The starting design is a nanobody of 125 residues, modelled against a bacterial protein containing the N-terminal domain of the ATP synthase F1 complex delta/epsilon subunit. All structures and binding effects described here come from computation, not from measurement.

Target sequence: MKKFKFELVGIEKNYLEEEIEALICETDLGEISILANHHPLITVVKKGEIKIKKNGEIQKILLPFDSILEVKENKARILTMFPI

Starting nanobody: QVQLVESGGGSVQAGGSLRLSCAASGKILSFELMGWFRQAPGKEREGVAALRPDIRYTYYADSVKGRFTVSLDNAKNTVYLQMNSLKPEDTALYYCAARESFSNKPLLPSEYDYWGQGTQVTVSA

A model of the two together, with the target as the first chain:
């Protein structure tokens, strides 16, 4: 399965860097799935449980804050910051 | 000063289970990584499992995947290693370790800053 780079970063630190097959998270418009070579996207994702698919397995991640997802150039990055 | 204290080691027969505990003097959610390592006689210390506490993300060595589970009880400020289906090859001195800054090498012993004294696990055939 095709892979892409996933980063979960905060204001002053990185939380996670992985090469993954899918990112599943919740937006205001419902659940979205990001796969390799997804078109460019910037959206808000809700705090709480998100999921990644890595090596055929689903792993859960606790997203500590409502965050911004940026997808471009075969990379997905979630910017998770202390609530404003 | 960070102090880590392991407990729960002992002797079991193959196929048995043990749960190791690592109590920390500092707040576990402030660490980037908490890890479990082991060292068998005559071998180098190797990574077993690790946890990113604040996002509850886990890592496992291939040799223990599916048999061991790392978890966090934030109320008790304690990390656990549940070891099931134990094999004689799992016999080792088990260590808890912690790291404050980011690392993308969660199972590499040289990446960790703080270490406990270890607890012995012995698995007989």
């Amino acid at each position: 399965m095709k892979k892409f780079k996933f980063e979960l970063v905060g204001i002053e630190k990185n939380y996670l860097e992985e090469e993954i097959e899918a990112l599943i998270c919740e937006t205001d418009l419902g659940e979205i799935s990001i796969l390799a070579n997804h078109h460019p996207l910037i959206t808000v994702v809700k705090k709480g449980e998100i999921k990644i698919k890595k090596n055929g397995e689903i792993q859960k991640i606790l997203l500590p804050f409502d965050s911004i997802l940026e997808v471009k150039e075969n990379k997905a990055r979630i910017l998770t910051m202390f609530p404003i | 000063q960070v102090q880590l204290v392991e407990s729960g080691g002992g002797s079991v027969q193959a196929g048995g289970s043990l749960r190791l505990s690592c109590a920390a003097s500092g707040k576990i959610l402030s660490f980037e990584l908490m890890g479990w390592f082991r060292q068998a006689p005559g071998k180098e210390r190797e990574g077993v499992a690790a946890l990113r506490p604040d996002i509850r993300y886990t890592y496992y060595a291939d040799s223990v995947k599916g048999r061991f589970t790392v978890s966090l009880d934030n109320a008790k400020n304690t990390v656990y290693l549940q070891m099931n289906s134990l094999k004689p090859e799992d016999t080792a001195l088990y260590y808890c370790a912690a790291r404050e800054s980011f690392s993308n090498k969660p199972l590499l012993p040289s990446e960790y800053d703080y270490w406990g004294q270890g607890t012995q696990v012995t698995v007989s055939a």

Residues are numbered sequentially along each chain, not by an antibody scheme. The nanobody sits against the target's strands, mainly through CDR2. Its Ile55 lies on target Leu8, Tyr15, Leu16 and Ile61, and its Tyr57 on target Leu16, Glu18, Ile52, Gln59 and Ile61. Binder Thr58 and Tyr59 form hydrogen bonds with target Gln59 and Glu18, respectively. From CDR3, Phe102 covers target Asn14, Leu16 and Glu17, while binder Glu32 and Asp54 form salt bridges with Lys13 in a target loop. Each step alters the nanobody and is judged against the incumbent, the best design so far.

Step 1, p.Tyr59Leu, is predicted to be severely damaging. In the incumbent, this CDR2 tyrosine forms a hydrogen bond with target Glu18. Leucine is shorter and has no hydroxyl to offer a carboxylate, which may explain the loss, although the variant cannot be placed reliably on the target and its new contacts are unknown. The starting design remains the incumbent.

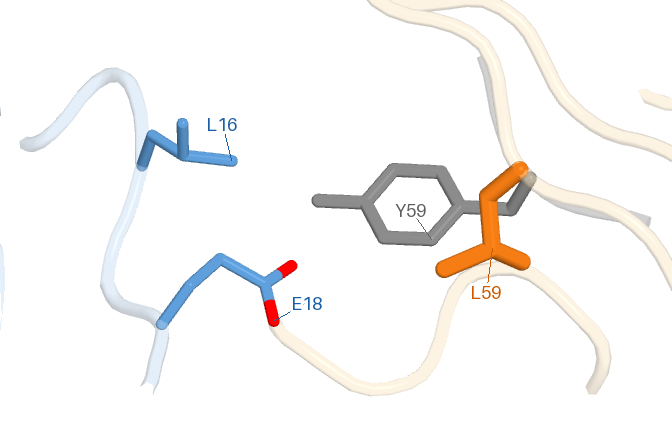
The substitution p.Tyr59Leu, with the old side chain in gray, the new one in orange, and target Leu16 and Glu18 in blue. Here and below, any dashes link polar atoms that lie close in one sampled model; the text follows the consensus of the predictions, so the two can differ.

Step 2 introduces p.Glu32Gln/p.Asp54Ile, and the variant outperforms the incumbent in silico. Both salt bridges to target Lys13 disappear. Gln32, in CDR1, instead forms a hydrogen bond with the backbone of target Asn14, and Ile54, in CDR2, rests on target Tyr15 as the aspartate did. A hydrocarbon side chain probably suits that aromatic neighbour better than a charge does, and an amide can donate a hydrogen bond where a carboxylate cannot. The gain belongs to the pair, and both substitutions are carried forward.

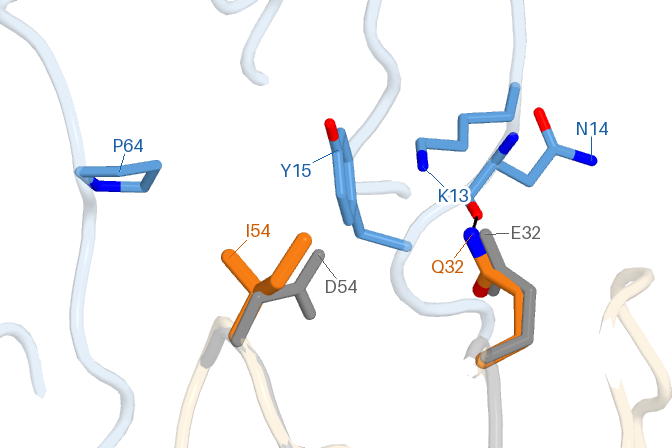
The substitutions p.Glu32Gln/p.Asp54Ile beside target Lys13, Asn14, Tyr15 and Pro64.

In step 3, p.Glu100Asp is predicted to be tolerated, with essentially no change. Neither acid makes a lasting contact with the target from this CDR3 position, so shortening the side chain seems to leave the interface alone. The incumbent keeps Glu100.

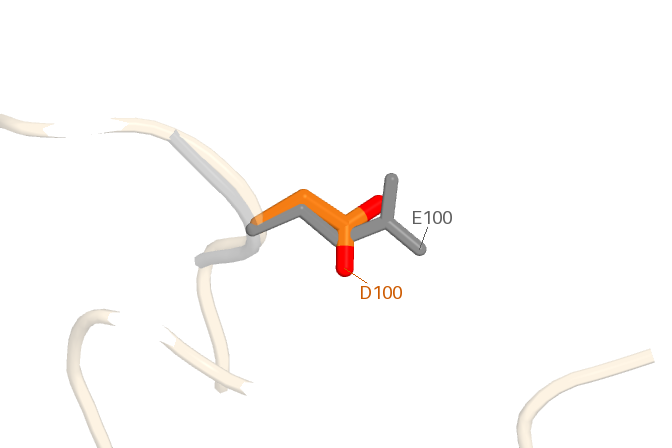
The site of p.Glu100Asp, with no target residue near enough to draw.

Step 4 makes p.Tyr57Phe, which is predicted to be advantageous. The CDR2 ring still lies against target Leu16, Glu18, Ile52, Gln59 and Ile61, but the hydrogen bonds to Glu18 and Gln59 go with the hydroxyl. A partly buried hydroxyl must shed water, and its bonds here may not have repaid that cost.

The neighbours also adjust. Binder Ile55 trades contact with target Leu8 for Phe82, binder Tyr59 settles against target Glu18, and binder Ile55 and Arg56 both lose their hold on target Leu62. Some of the gain may come from this reseating. Phe57 joins the incumbent.

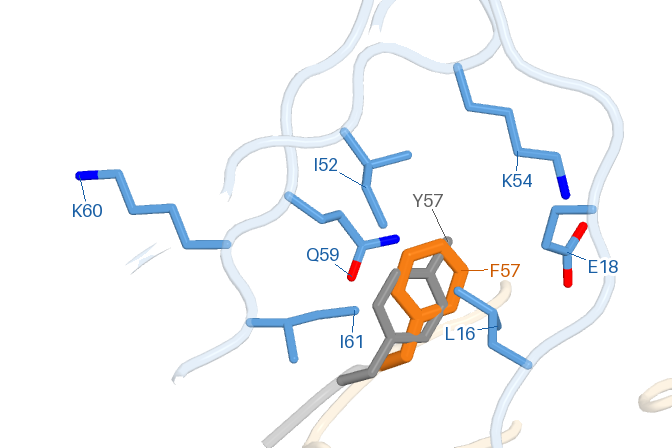
The substitution p.Tyr57Phe among target residues including Leu16, Glu18, Ile52, Gln59 and Ile61.

With p.Arg99Lys, step 5 performs on a par with the incumbent in silico. The exchange preserves a positive charge in CDR3, and neither side chain engages the target consistently. Arg99 is retained.

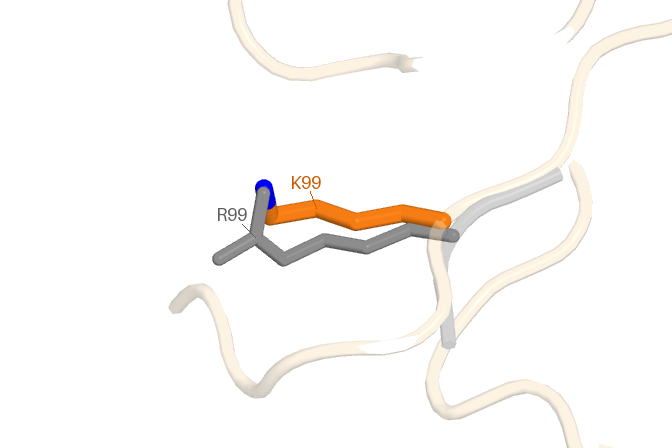
The site of p.Arg99Lys, where no target residue is within drawing range.

Step 6, p.Arg52Leu/p.Phe102Met, underperforms in silico by a wide margin. In the incumbent, Arg52 of CDR2 only grazes target Tyr15, Leu16 and Glu18, whereas Phe102 presses against target Asn14, Leu16 and Glu17. The variant yields no trustworthy model of the complex. Replacing a flat, rigid ring with flexible methionine is a plausible cause, but the arginine's share cannot be separated out. Neither substitution is kept.

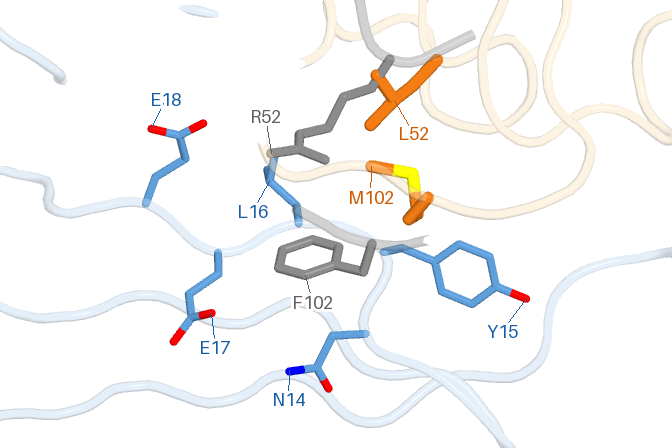
The substitutions p.Arg52Leu/p.Phe102Met along the target stretch from Asn14 to Glu18.

For step 7, p.Pro109Ser is predicted to be tolerated, without a clear gain. Serine allows more backbone freedom than proline, but neither has a stable partner on the target from this part of CDR3. The incumbent is unchanged.

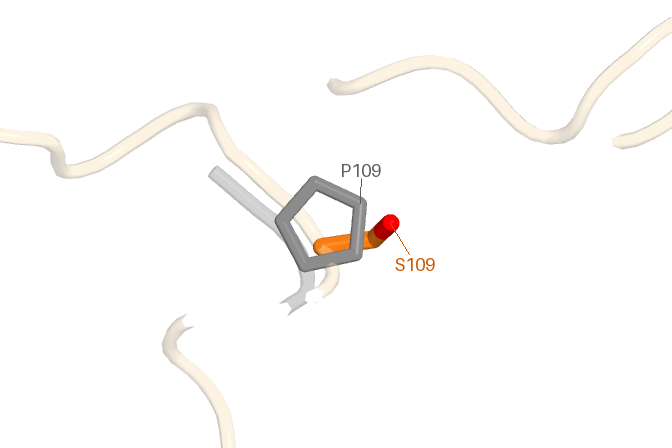
The site of p.Pro109Ser, too far from the target for any of its residues to appear.

Step 8 tries p.Phe102Leu, and the prediction is that it is strongly damaging. The phenylalanine spans target Asn14, Leu16 and Glu17, while leucine reaches only Tyr15. Binder Ile55 regains contact with target Leu8, evidently without compensating. Because this substitution stands alone, it suggests that hydrophobicity is not enough at binder position 102, and that the breadth of a ring is needed to cover this stretch of the target. Phe102 stays.

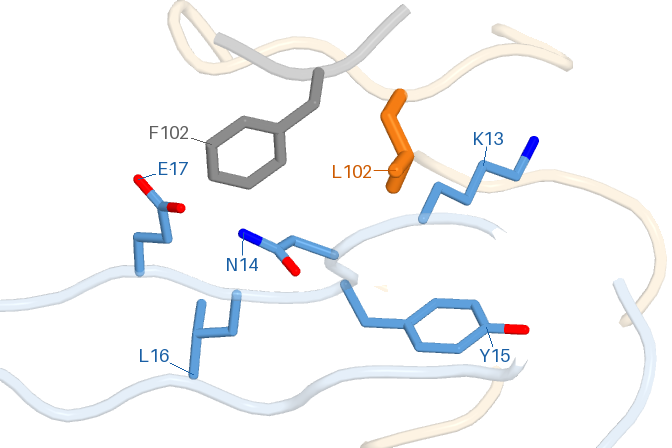
The substitution p.Phe102Leu facing target Lys13 through Glu17.

In step 9, p.Ile55Asp greatly underperforms in silico. The incumbent's isoleucine nestles among target Tyr15, Leu16, Ile61 and Phe82, and the variant finds no convincing placement. Aspartate would bring a charge into this largely nonpolar patch with little to replace its surrounding water, a likely reason for the drop. The substitution is discarded.

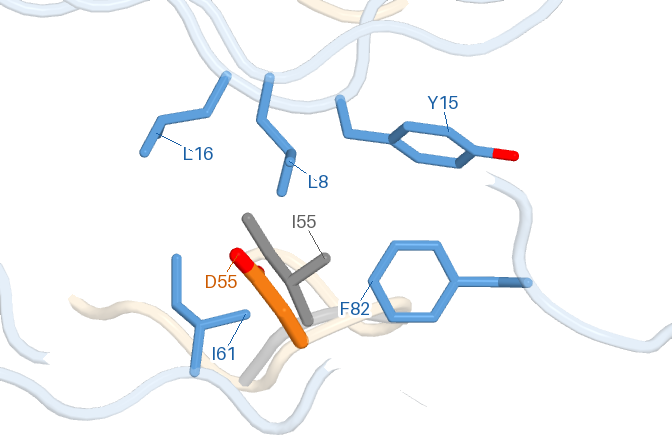
The p.Ile55Asp variant laid onto the earlier design's pose, with target Leu8, Tyr15, Leu16, Ile61 and Phe82.

Step 10 combines p.Arg56Asn/p.Asn104Thr and outperforms the incumbent in silico. In CDR2, Asn56 merely brushes target Gln59, as the arginine did. In CDR3, Thr104 sits against target Glu17, which the asparagine hardly reached. Threonine's branched side chain may fit well along the glutamate's carbon stem. That is the more visible change, though the pair does not reveal how the benefit divides. Both substitutions enter the incumbent.

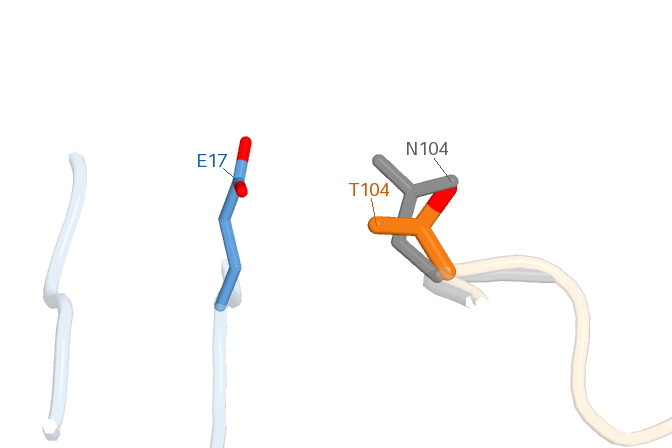
The substitution p.Asn104Thr next to target Glu17.

Step 11, p.Ile54Asn/p.Asn56Tyr, is predicted to be damaging. Binder Ile54 by now touches both Tyr15 and Phe82 of the target, and asparagine keeps only Tyr15. The larger Tyr56 makes just glancing contact with target Gln59 and Lys60, and binder Gln32 loses its hydrogen bond to the target Asn14 backbone. Reduced nonpolar contact at position 54 could account for the decline, but either substitution may contribute. The incumbent stands.

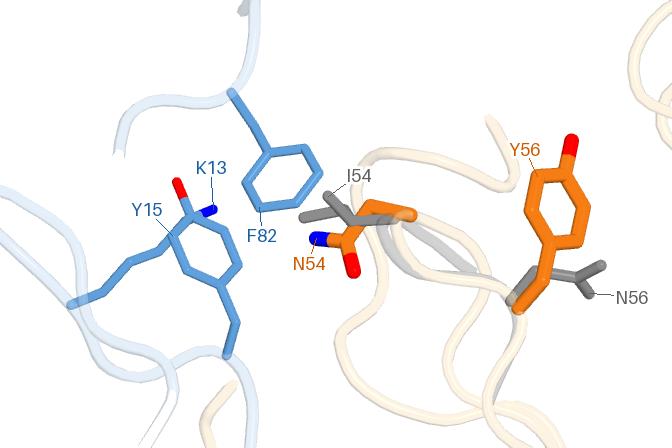
The substitutions p.Ile54Asn/p.Asn56Tyr with target Lys13, Tyr15 and Phe82.

At step 12, p.Phe57Tyr/p.Phe102Ala underperforms heavily in silico. The incumbent's Phe57 lies across target Leu16, Glu18, Ile52, Gln59 and Ile61, and its Phe102 now covers target Asn14 through Glu17. No dependable arrangement emerges for the variant. Tyr57 was compatible with a defined interface in earlier designs, so removal of the ring at 102 is the likelier main cause, perhaps compounded by undoing step 4. Both phenylalanines are retained.

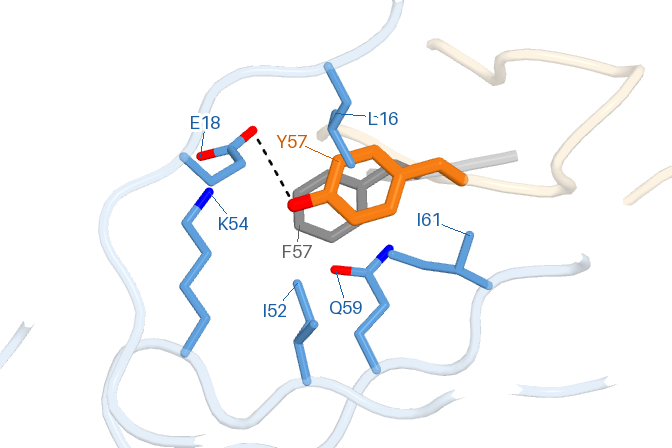
The substitution p.Phe57Tyr amid target Leu16, Glu18, Ile52, Lys54, Gln59 and Ile61.

Step 13 brings p.Tyr59Thr/p.Phe102Tyr, a pair predicted to be highly damaging. Thr59 loses both the hydrogen bond and the close contact that tyrosine made with target Glu18. Tyr102 preserves the ring's contacts with target Asn14 through Glu17 and adds a hydrogen bond to the Glu17 backbone, but binder Thr104 slips off that residue. Read alongside step 1, this points to the loss of Tyr59, without showing that Tyr102 is harmless. Neither is adopted.

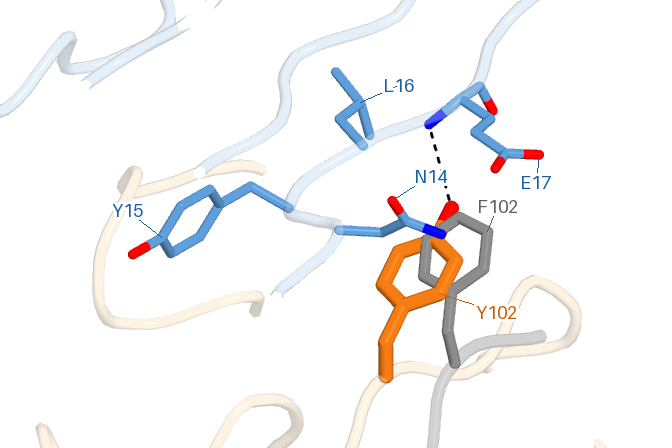
The substitution p.Phe102Tyr against target Asn14, Tyr15, Leu16 and Glu17.

In step 14, p.Thr104Ala underperforms in silico. Threonine leans on target Glu17, whereas alanine maintains no contact with the target. This single substitution supports the idea that the threonine side chain contributes to the interface, with a lone methyl group apparently too short to do so. Thr104 remains.

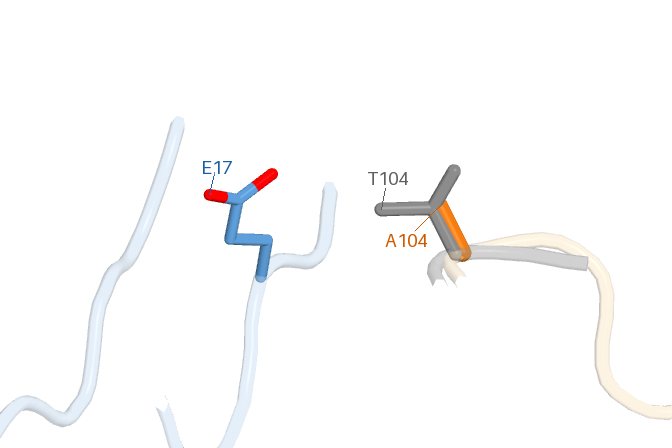
The substitution p.Thr104Ala opposite target Glu17.

Step 15, p.Phe57His/p.Thr58Ser, is predicted to be very damaging. Histidine still touches target Gln59 and Ile61 and forms hydrogen bonds with Gln59 and the Lys60 backbone, but it leaves target Leu16, Glu18 and Ile52. Ser58 loses the threonine's hydrogen bonds to target Gln59, and binder Thr104 parts from target Glu17. Elsewhere, binder Ile55 recovers its backbone bond to target Leu62, and binder Lys65 gains a salt bridge with target Glu57. The new polar links seem unable to replace what the two positions jointly give up, and the incumbent holds.

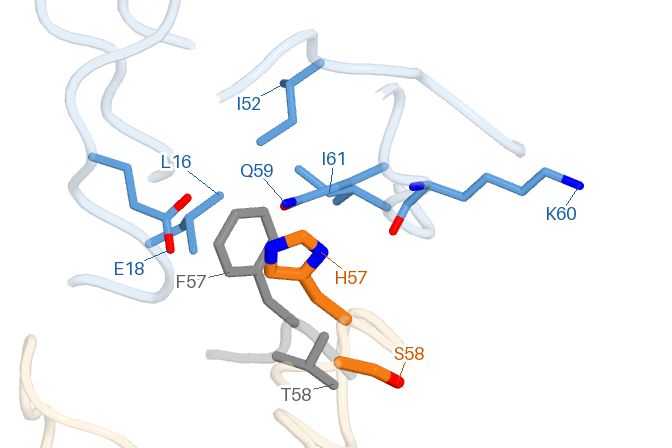
The substitutions p.Phe57His/p.Thr58Ser with target Leu16, Glu18, Ile52, Gln59, Lys60 and Ile61.

With p.Arg52Phe/p.Phe57Ser, step 16 underperforms in silico. The nanobody is modelled in a different pose. Where Arg52 skimmed target Tyr15, Leu16 and Glu18, Phe52 lies on target Ile11, Ile68, Leu79 and Met81. Ser57 touches only target Met81, in place of the ring's broad footprint. Removing one aromatic group and adding another may draw the binder to a different hydrophobic patch, so the outcome says little about how serine fits the original site. The variant is set aside.

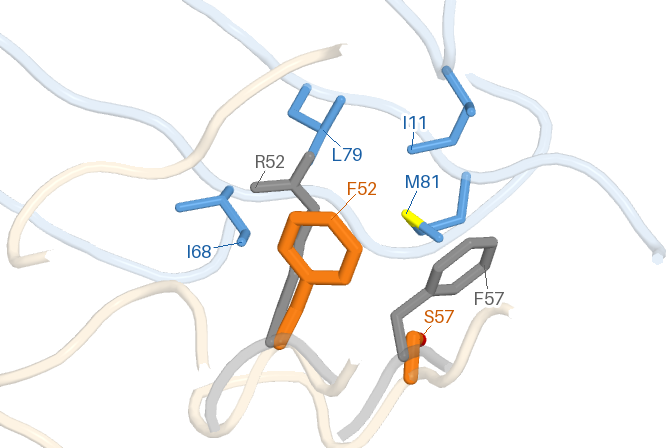
The substitutions p.Arg52Phe/p.Phe57Ser, with the old binder laid onto the new pose near target Ile11, Ile68, Leu79 and Met81.

The best design overall is the incumbent from step 10, which carries p.Glu32Gln/p.Asp54Ile/p.Arg56Asn/p.Tyr57Phe/p.Asn104Thr. It far outperforms the starting nanobody in silico, and its interface is predicted with confidence.

Final nanobody: QVQLVESGGGSVQAGGSLRLSCAASGKILSFQLMGWFRQAPGKEREGVAALRPIINFTYYADSVKGRFTVSLDNAKNTVYLQMNSLKPEDTALYYCAARESFSTKPLLPSEYDYWGQGTQVTVSA

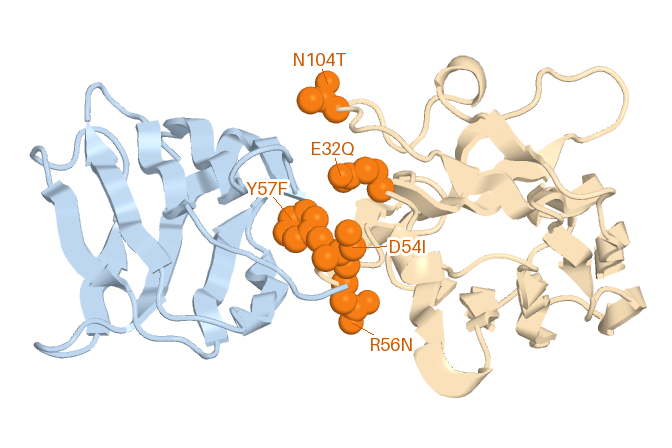
The whole final complex, with the target in pale blue, the binder in pale orange and the side chains that differ from the start as orange spheres.

Against this target, the predictions favor a nonpolar CDR2 surface over target Tyr15, Leu16, Ile52, Ile61 and Phe82. Binder Ile54, Ile55 and Phe57 supply it, and phenylalanine is preferred to tyrosine at 57 even at the price of hydrogen bonds. They also favor binder Tyr59, whose ring and hydroxyl can both meet target Glu18, and a broad aromatic side chain at binder position 102, where phenylalanine spans target Asn14 to Glu17. Neutral polar binder residues complete the interface: Gln32 at the target Asn14 backbone, Thr58 at target Gln59 and Thr104 at target Glu17. The evidence for positions 32, 54 and 58 comes only from paired substitutions and is less certain.

In the binder, the predictions argue against an acid at 55, smaller nonaromatic residues at 59 or 102, and trimming 104 to alanine. Variants with histidine or serine at 57 also fare poorly, though each carries a second substitution. The changes tried at 99, 100 and 109, which lack lasting target contacts, offer no computed gain. Overall, the models favor keeping the target's strands well covered over adding hydrogen bonds or salt bridges at the expense of that coverage.